Scientist: How does a nanobody fit a surface that mixes aromatic rings, which favor burial, with charged groups that need water or a polar partner? That is the problem posed by a DNA alkylation repair enzyme from Eubacteriales.

The target sequence is: MKDSRELTDVRKELELLADEPYRVFHSRLLPGTENILGVRVPRLWKLARRLVKEEGSGYLGRAGDDTYEEIMLQGMVIGLLKEDTGQMLKRLPAFMAKAENWAHCDIVCSGLKKVKDDRESVLAFLKPYISSEREFEARFAIVLLLDYYIDEDYIDTTLELLQQAVHPGYYVKMAVAWALSVCYVQFPEKTLACMREGQFDDFTYNKALQKITESFRVDKEEKTFIRSLKR

The starting nanobody is: QVQLVESGGGLVQAGGSLRLSCAASGSDFDFLDMGWYRQAPGKQREVVATSSRSGNTNYADSVKGRFTISRDNDKNTVDLQMNNLKPEDTADYYCRAYLVYGGEGASSYWGQGTQVTVSS

Modelled complex:
Amino acid sequence: MKDSRELTDVRKELELLADEPYRVFHSRLLPGTENILGVRVPRLWKLARRLVKEEGSGYLGRAGDDTYEEIMLQGMVIGLLKEDTGQMLKRLPAFMAKAENWAHCDIVCSGLKKVKDDRESVLAFLKPYISSEREFEARFAIVLLLDYYIDEDYIDTTLELLQQAVHPGYYVKMAVAWALSVCYVQFPEKTLACMREGQFDDFTYNKALQKITESFRVDKEEKTFIRSLKR
Amino acid sequence: QVQLVESGGGLVQAGGSLRLSCAASGSDFDFLDMGWYRQAPGKQREVVATSSRSGNTNYADSVKGRFTISRDNDKNTVDLQMNNLKPEDTADYYCRAYLVYGGEGASSYWGQGTQVTVSS
């Protein structure tokens, strides 16, 4: 256990790593997010790994919430801890409640490799969040489905849960559309049946069709068919 | 804008191995879905293997069990380990990056390609 005299000054490290041209660029992708310092994601992963190595879960007890990057680091650290999936799931709600944008959801979800160790427990965990009133809690659950639950074992459950994601927020609808497009590429018949028979609103439905036509794995004739399904 | 540079192609005997590497620059690698594609003479370009931004991998049936895609977010690289190579694996191999912002999709970027020739 590292004593307090050797603890990394995270805010100082982030300020030293800040890249103003990147901040200007990245801020345009995150409307409504404030206090972006402009630290590139690979540098955040490197800092998160250092924090885990030096402090383990102790870092989460002192983590700051003042900047976009500090919140991101909390989610990154949760995914990197050498703890079982159950302990990870106990820590995630505190981060999910702080998530303010799509990048918090998407980047942190991509780092949750322990999901693969116990997909049933994570599925049970995420189900109540699909209908969360908080946009980025709901998005987080949908991105978990997209990242870890599109295969033979889980496709039917994933399609069923995507129908239950009814939050009106733009970033929830986009995540559902995105997830449907990924489902289509691997399971076209099941996904189309779900889209035809499901209760998706017209925006989400048409956006999913658009995303399918943007895939390089869908040929020109198939794209023409998909476009014909527009409502 | 993303720039991609492939390396590692060459001539190899059937049954041999090669490792292709693709270095990406210009954007955060964590926002890139990456893939390897190939085009044999007189044929259409086809997907070989993909690695999503979250590390999910998919393979063409013709290469399953023989090829492995891997990514290194610290080096901004995606590699294709090709084992038990067959003459039908002869092709130009291309790296592709698909830049994704919050699921909105954006631009697809291609490398210049690297030639793989498998002799019998």

Colleague: The structures, and every verdict on binding, are computed rather than measured. Numbering runs sequentially along each chain, not by an antibody scheme. Each design edits the parent, the best binder so far.

Scientist: What does S54V do in CDR2? The serine touches target S110 and D147, hydrogen-bonding to D147 and, through its backbone, to K113.

Colleague: It is predicted to boost binding and is carried forward. Valine gives up the D147 hydrogen bond but keeps the rest, while binder D33, Y37 and V47 gain contacts with the target's F216–R217 loop. A compact nonpolar group may seat the binder better.

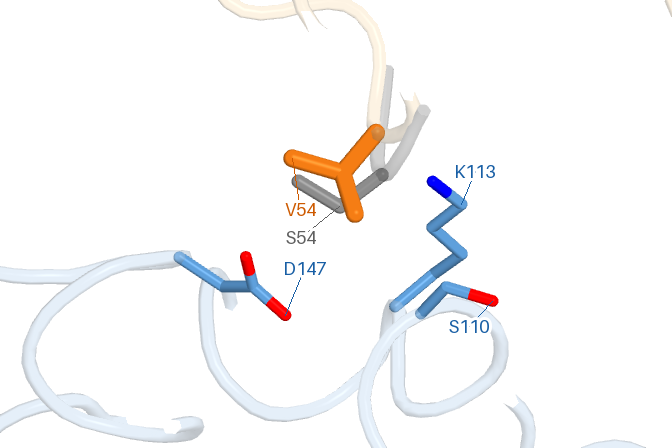
S54V beside target S110, K113 and D147, with the old side chain gray, the new one orange and target residues blue. Here and below, any dashes link polar atoms that lie close in one sampled model; the discussion ignores those that don't recur across predictions.

Scientist: And Y101K in CDR3? The tyrosine rests against target F25, L29 and W102.

Colleague: That is expected to hurt. Lysine reaches L29 and W102 but not F25, probably because a charged chain covers this hydrophobic patch less well than a ring.

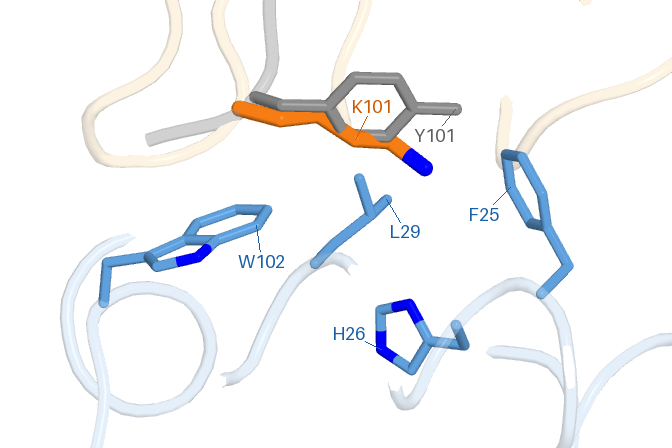
Y101K with target F25, L29 and W102.

Scientist: What about V54T with G105P? V54 meets target S110, K113 and D147, while G105 in CDR3 grazes K211 and E214.

Colleague: The modelled interface deteriorates sharply. Threonine loses the backbone bond to K113, proline adds no contact, and binder Y98 loses its hydrogen bond to target E214. Added polarity or a stiffened CDR3 could be responsible.

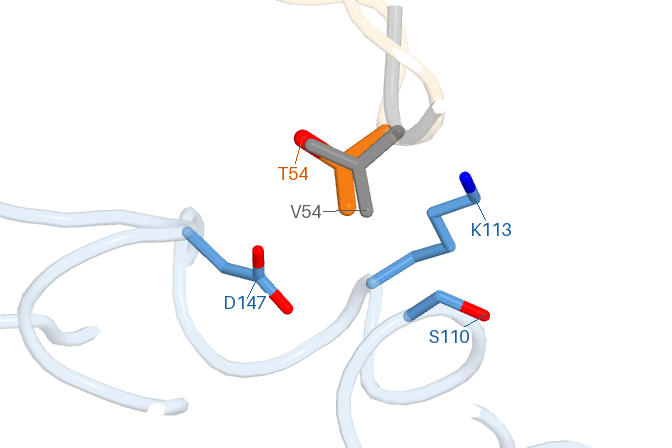
V54T with target S110, K113 and D147.

Scientist: Take R53H with G103N. In CDR2, R53 forms a salt bridge with target D147, bonds to the D106 backbone and touches W178. In CDR3, the G103 backbone bonds to target K211.

Colleague: This is expected to be a much weaker binder. Histidine keeps only W178, asparagine finds no stable partner, and the binder shifts. Histidine presumably lacks arginine's reach and charge, though either edit could be at fault.

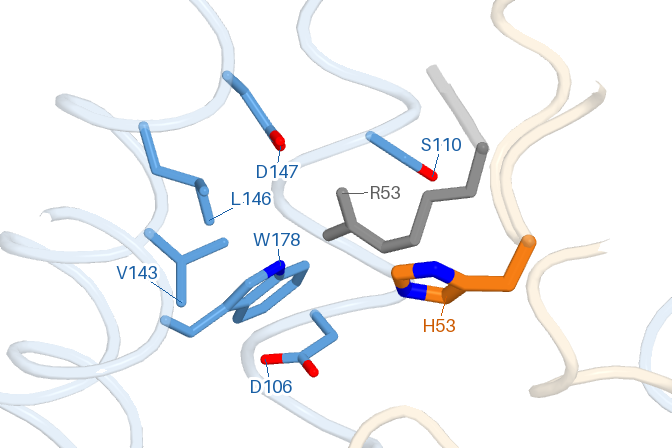
R53H with target D106, D147 and W178.

Scientist: In CDR1, D28 hydrogen-bonds to target Y22 and touches V41. How does D28W fare?

Colleague: It is predicted to diminish binding. Tryptophan lies against target F25 and L29 instead, and binder Y101 loses F25, suggesting that the rings compete. The salt bridge from binder D74 to target R49 also goes.

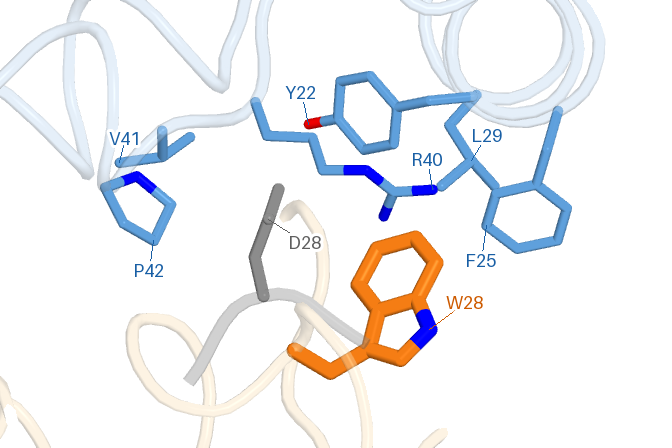
D28W with target Y22, F25, L29 and V41.

Scientist: Consider D33L with N56H. D33 in CDR1 touches target F216, and N56 in CDR2 bonds to the backbone of target D147.

Colleague: They are expected to hurt badly. Leucine still meets F216, but histidine only brushes target D147 and Y148, and CDR1 loses its hold on target V41. The missing backbone bond may matter, but the edits are not separated.

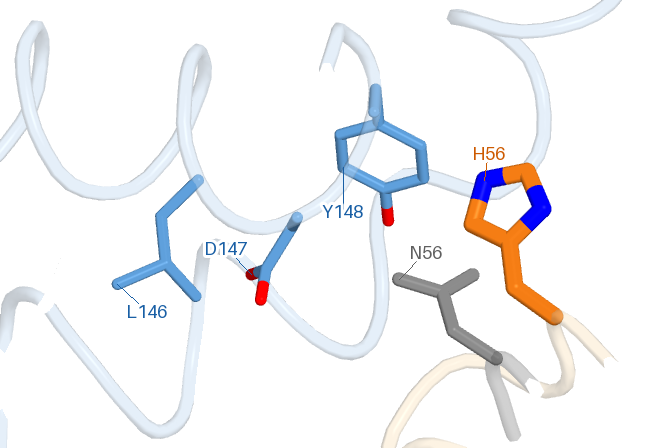
N56H with target L146, D147 and Y148.

Scientist: What of R53G with Y101R? R53 engages target D106, D147 and W178, and Y101 covers F25, L29 and W102.

Colleague: Predicted binding falls steeply. The binder cannot be placed reliably, so there are no new contacts to interpret. Removing both a salt bridge and aromatic packing is a plausible cause.

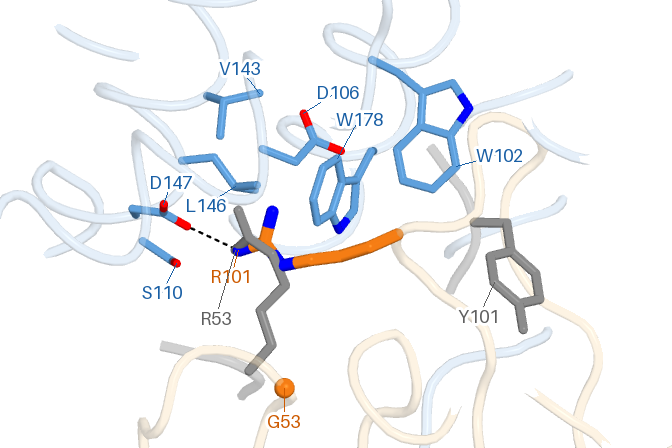
Y101R and R53G with target W102, D106, D147 and W178.

Scientist: And F31I with G35M, both in CDR1? F31 nestles among target H26, V41, W102 and I107, while G35 skims F216.

Colleague: The modelled interface deteriorates greatly. Isoleucine retains only I107, methionine makes no lasting contact, and binder D33 and Y98 lose F216. Isoleucine may underfill the pocket, and methionine may disturb its neighbors.

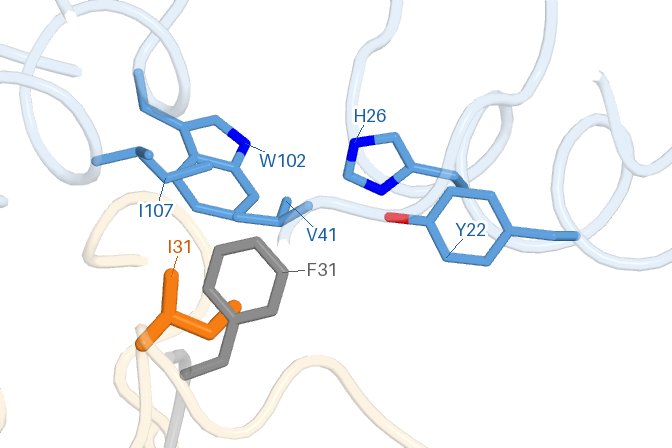
F31I with target H26, V41, W102 and I107.

Scientist: Y59 in CDR2 bonds through its backbone to target R217. What happens with Y59A?

Colleague: Predicted binding is essentially unchanged, so the parent stays, still carrying only S54V. Alanine hardly reaches R217, suggesting that neither the ring nor that bond contributes much.

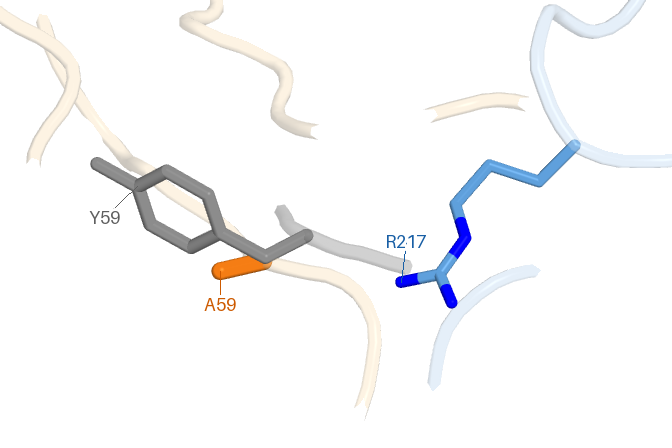
Y59A with target R217.

Scientist: How about N58L with Y98L? N58 in CDR2 touches target Q186 and R217. Y98 in CDR3 lies against target E214 and F216, hydrogen-bonding to E214.

Colleague: The pair is expected to help, and this design becomes the parent. L58 keeps both neighbors, while L98 keeps F216 and gives up E214. Nonpolar packing may suit this region, but no new contact explains the gain, and neither edit can be credited alone.

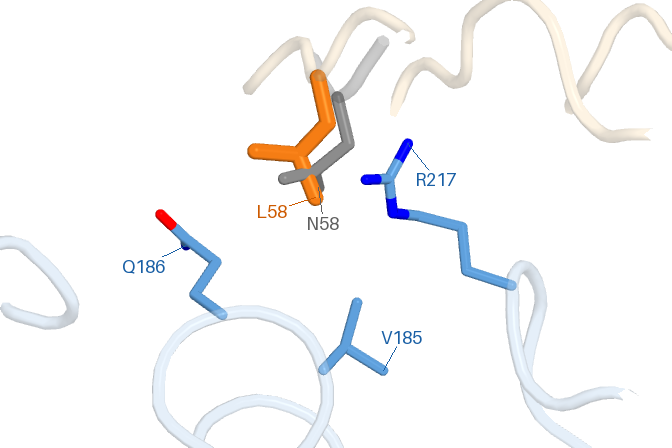
N58L with target V185, Q186 and R217.

Scientist: What follows from V54I with N56Y? V54 sits against target S110 and D147 and bonds to K113, while N56 bonds to the D147 backbone.

Colleague: A far weaker binder is expected. Isoleucine keeps the packing but loses the K113 bond, and tyrosine trades D147 for a hydrogen bond and packing with target Q186. Larger side chains may not fit CDR2's close polar contacts.

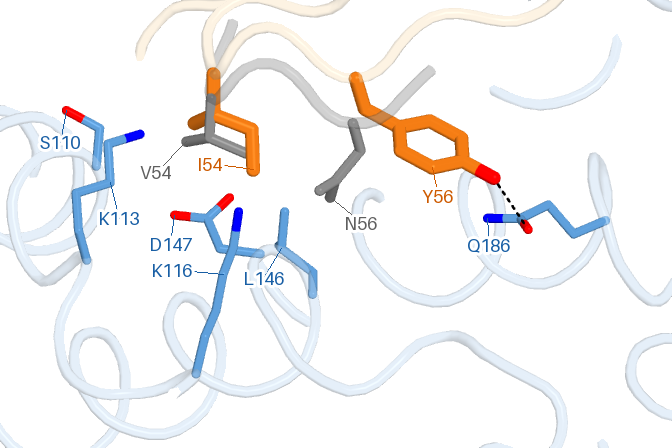
V54I and N56Y with target S110, K113, D147 and Q186.

Scientist: And R53F with V54E? R53 contacts target D106, D147 and W178, and V54 contacts S110, K113 and D147.

Colleague: They are predicted to diminish binding severely, and no trustworthy arrangement of the complex emerges. Chemistry suggests that removing a positive charge and adding a negative one beside two target aspartates is unfavorable.

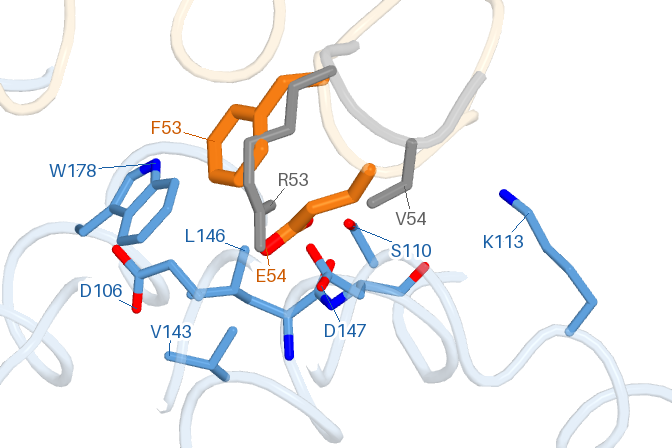
R53F and V54E laid onto the parent's pose, with target D106, K113, D147 and W178.

Scientist: L58 rests on target Q186 and R217. What does L58Y do?

Colleague: The modelled interface deteriorates. Tyrosine holds R217 but loses Q186, which both asparagine and leucine reach, so its ring may be too bulky to settle there.

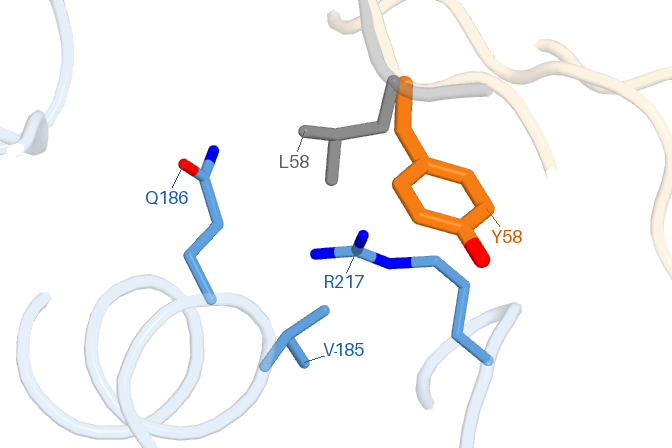
L58Y with target V185, Q186 and R217.

Scientist: What about V100I with G105L in CDR3? Neither old residue has a steady target contact in the parent.

Colleague: Together they are predicted to boost binding, and both are kept. Isoleucine reaches target W178 and leucine lies against E214. The added packing apparently outweighs the loss of hydrogen bonds from binder D28 and D30 to target Y22 and W45, though each edit's share is unknown.

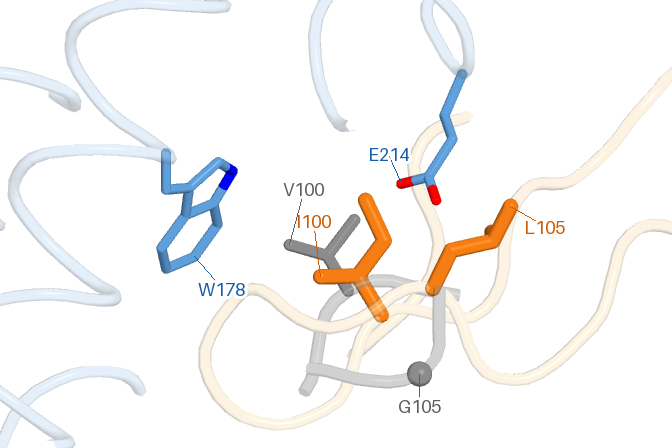
V100I and G105L with target W178 and E214.

Scientist: Which design is best overall?

Colleague: The one combining S54V, N58L, Y98L, V100I and G105L. Its interface is modelled with confidence, and it is expected to be a far stronger binder than the start.

Its sequence is: QVQLVESGGGLVQAGGSLRLSCAASGSDFDFLDMGWYRQAPGKQREVVATSSRVGNTLYADSVKGRFTISRDNDKNTVDLQMNNLKPEDTADYYCRALLIYGGELASSYWGQGTQVTVSS

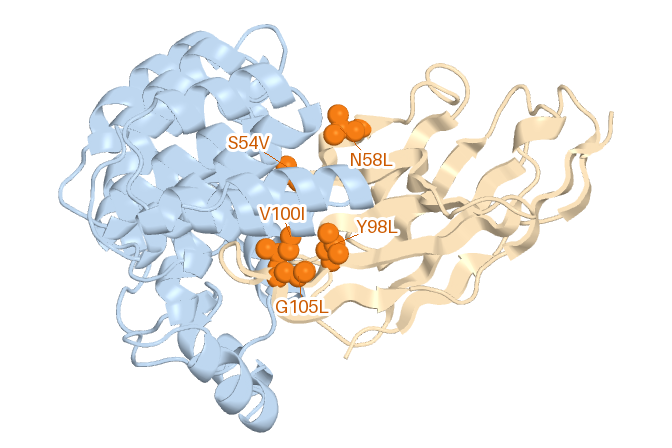
The final complex, with the target pale blue, the binder pale orange and side chains that differ from the start as orange spheres.

Scientist: So what does this target want from a binder?

Colleague: The predictions favor aromatic rings at binder positions 31 and 101, against the hydrophobic surface around target W102. Near target D147, they favor arginine at 53 for the salt bridge, compact valine at 54 and asparagine at 56 for the backbone bond. Aliphatic side chains suit binder positions 58, 98, 100 and 105, facing target Q186 and R217, F216, W178 and E214 respectively. Much of this rests on paired edits, so individual preferences are tentative.

The predictions argue against positive charge at binder position 101, tryptophan at 28, tyrosine at 58, and replacing R53 or enlarging its neighbors at 54 and 56. They favor adding moderate nonpolar packing while preserving the aromatic contacts and CDR2's salt bridge and backbone bonds around target D147.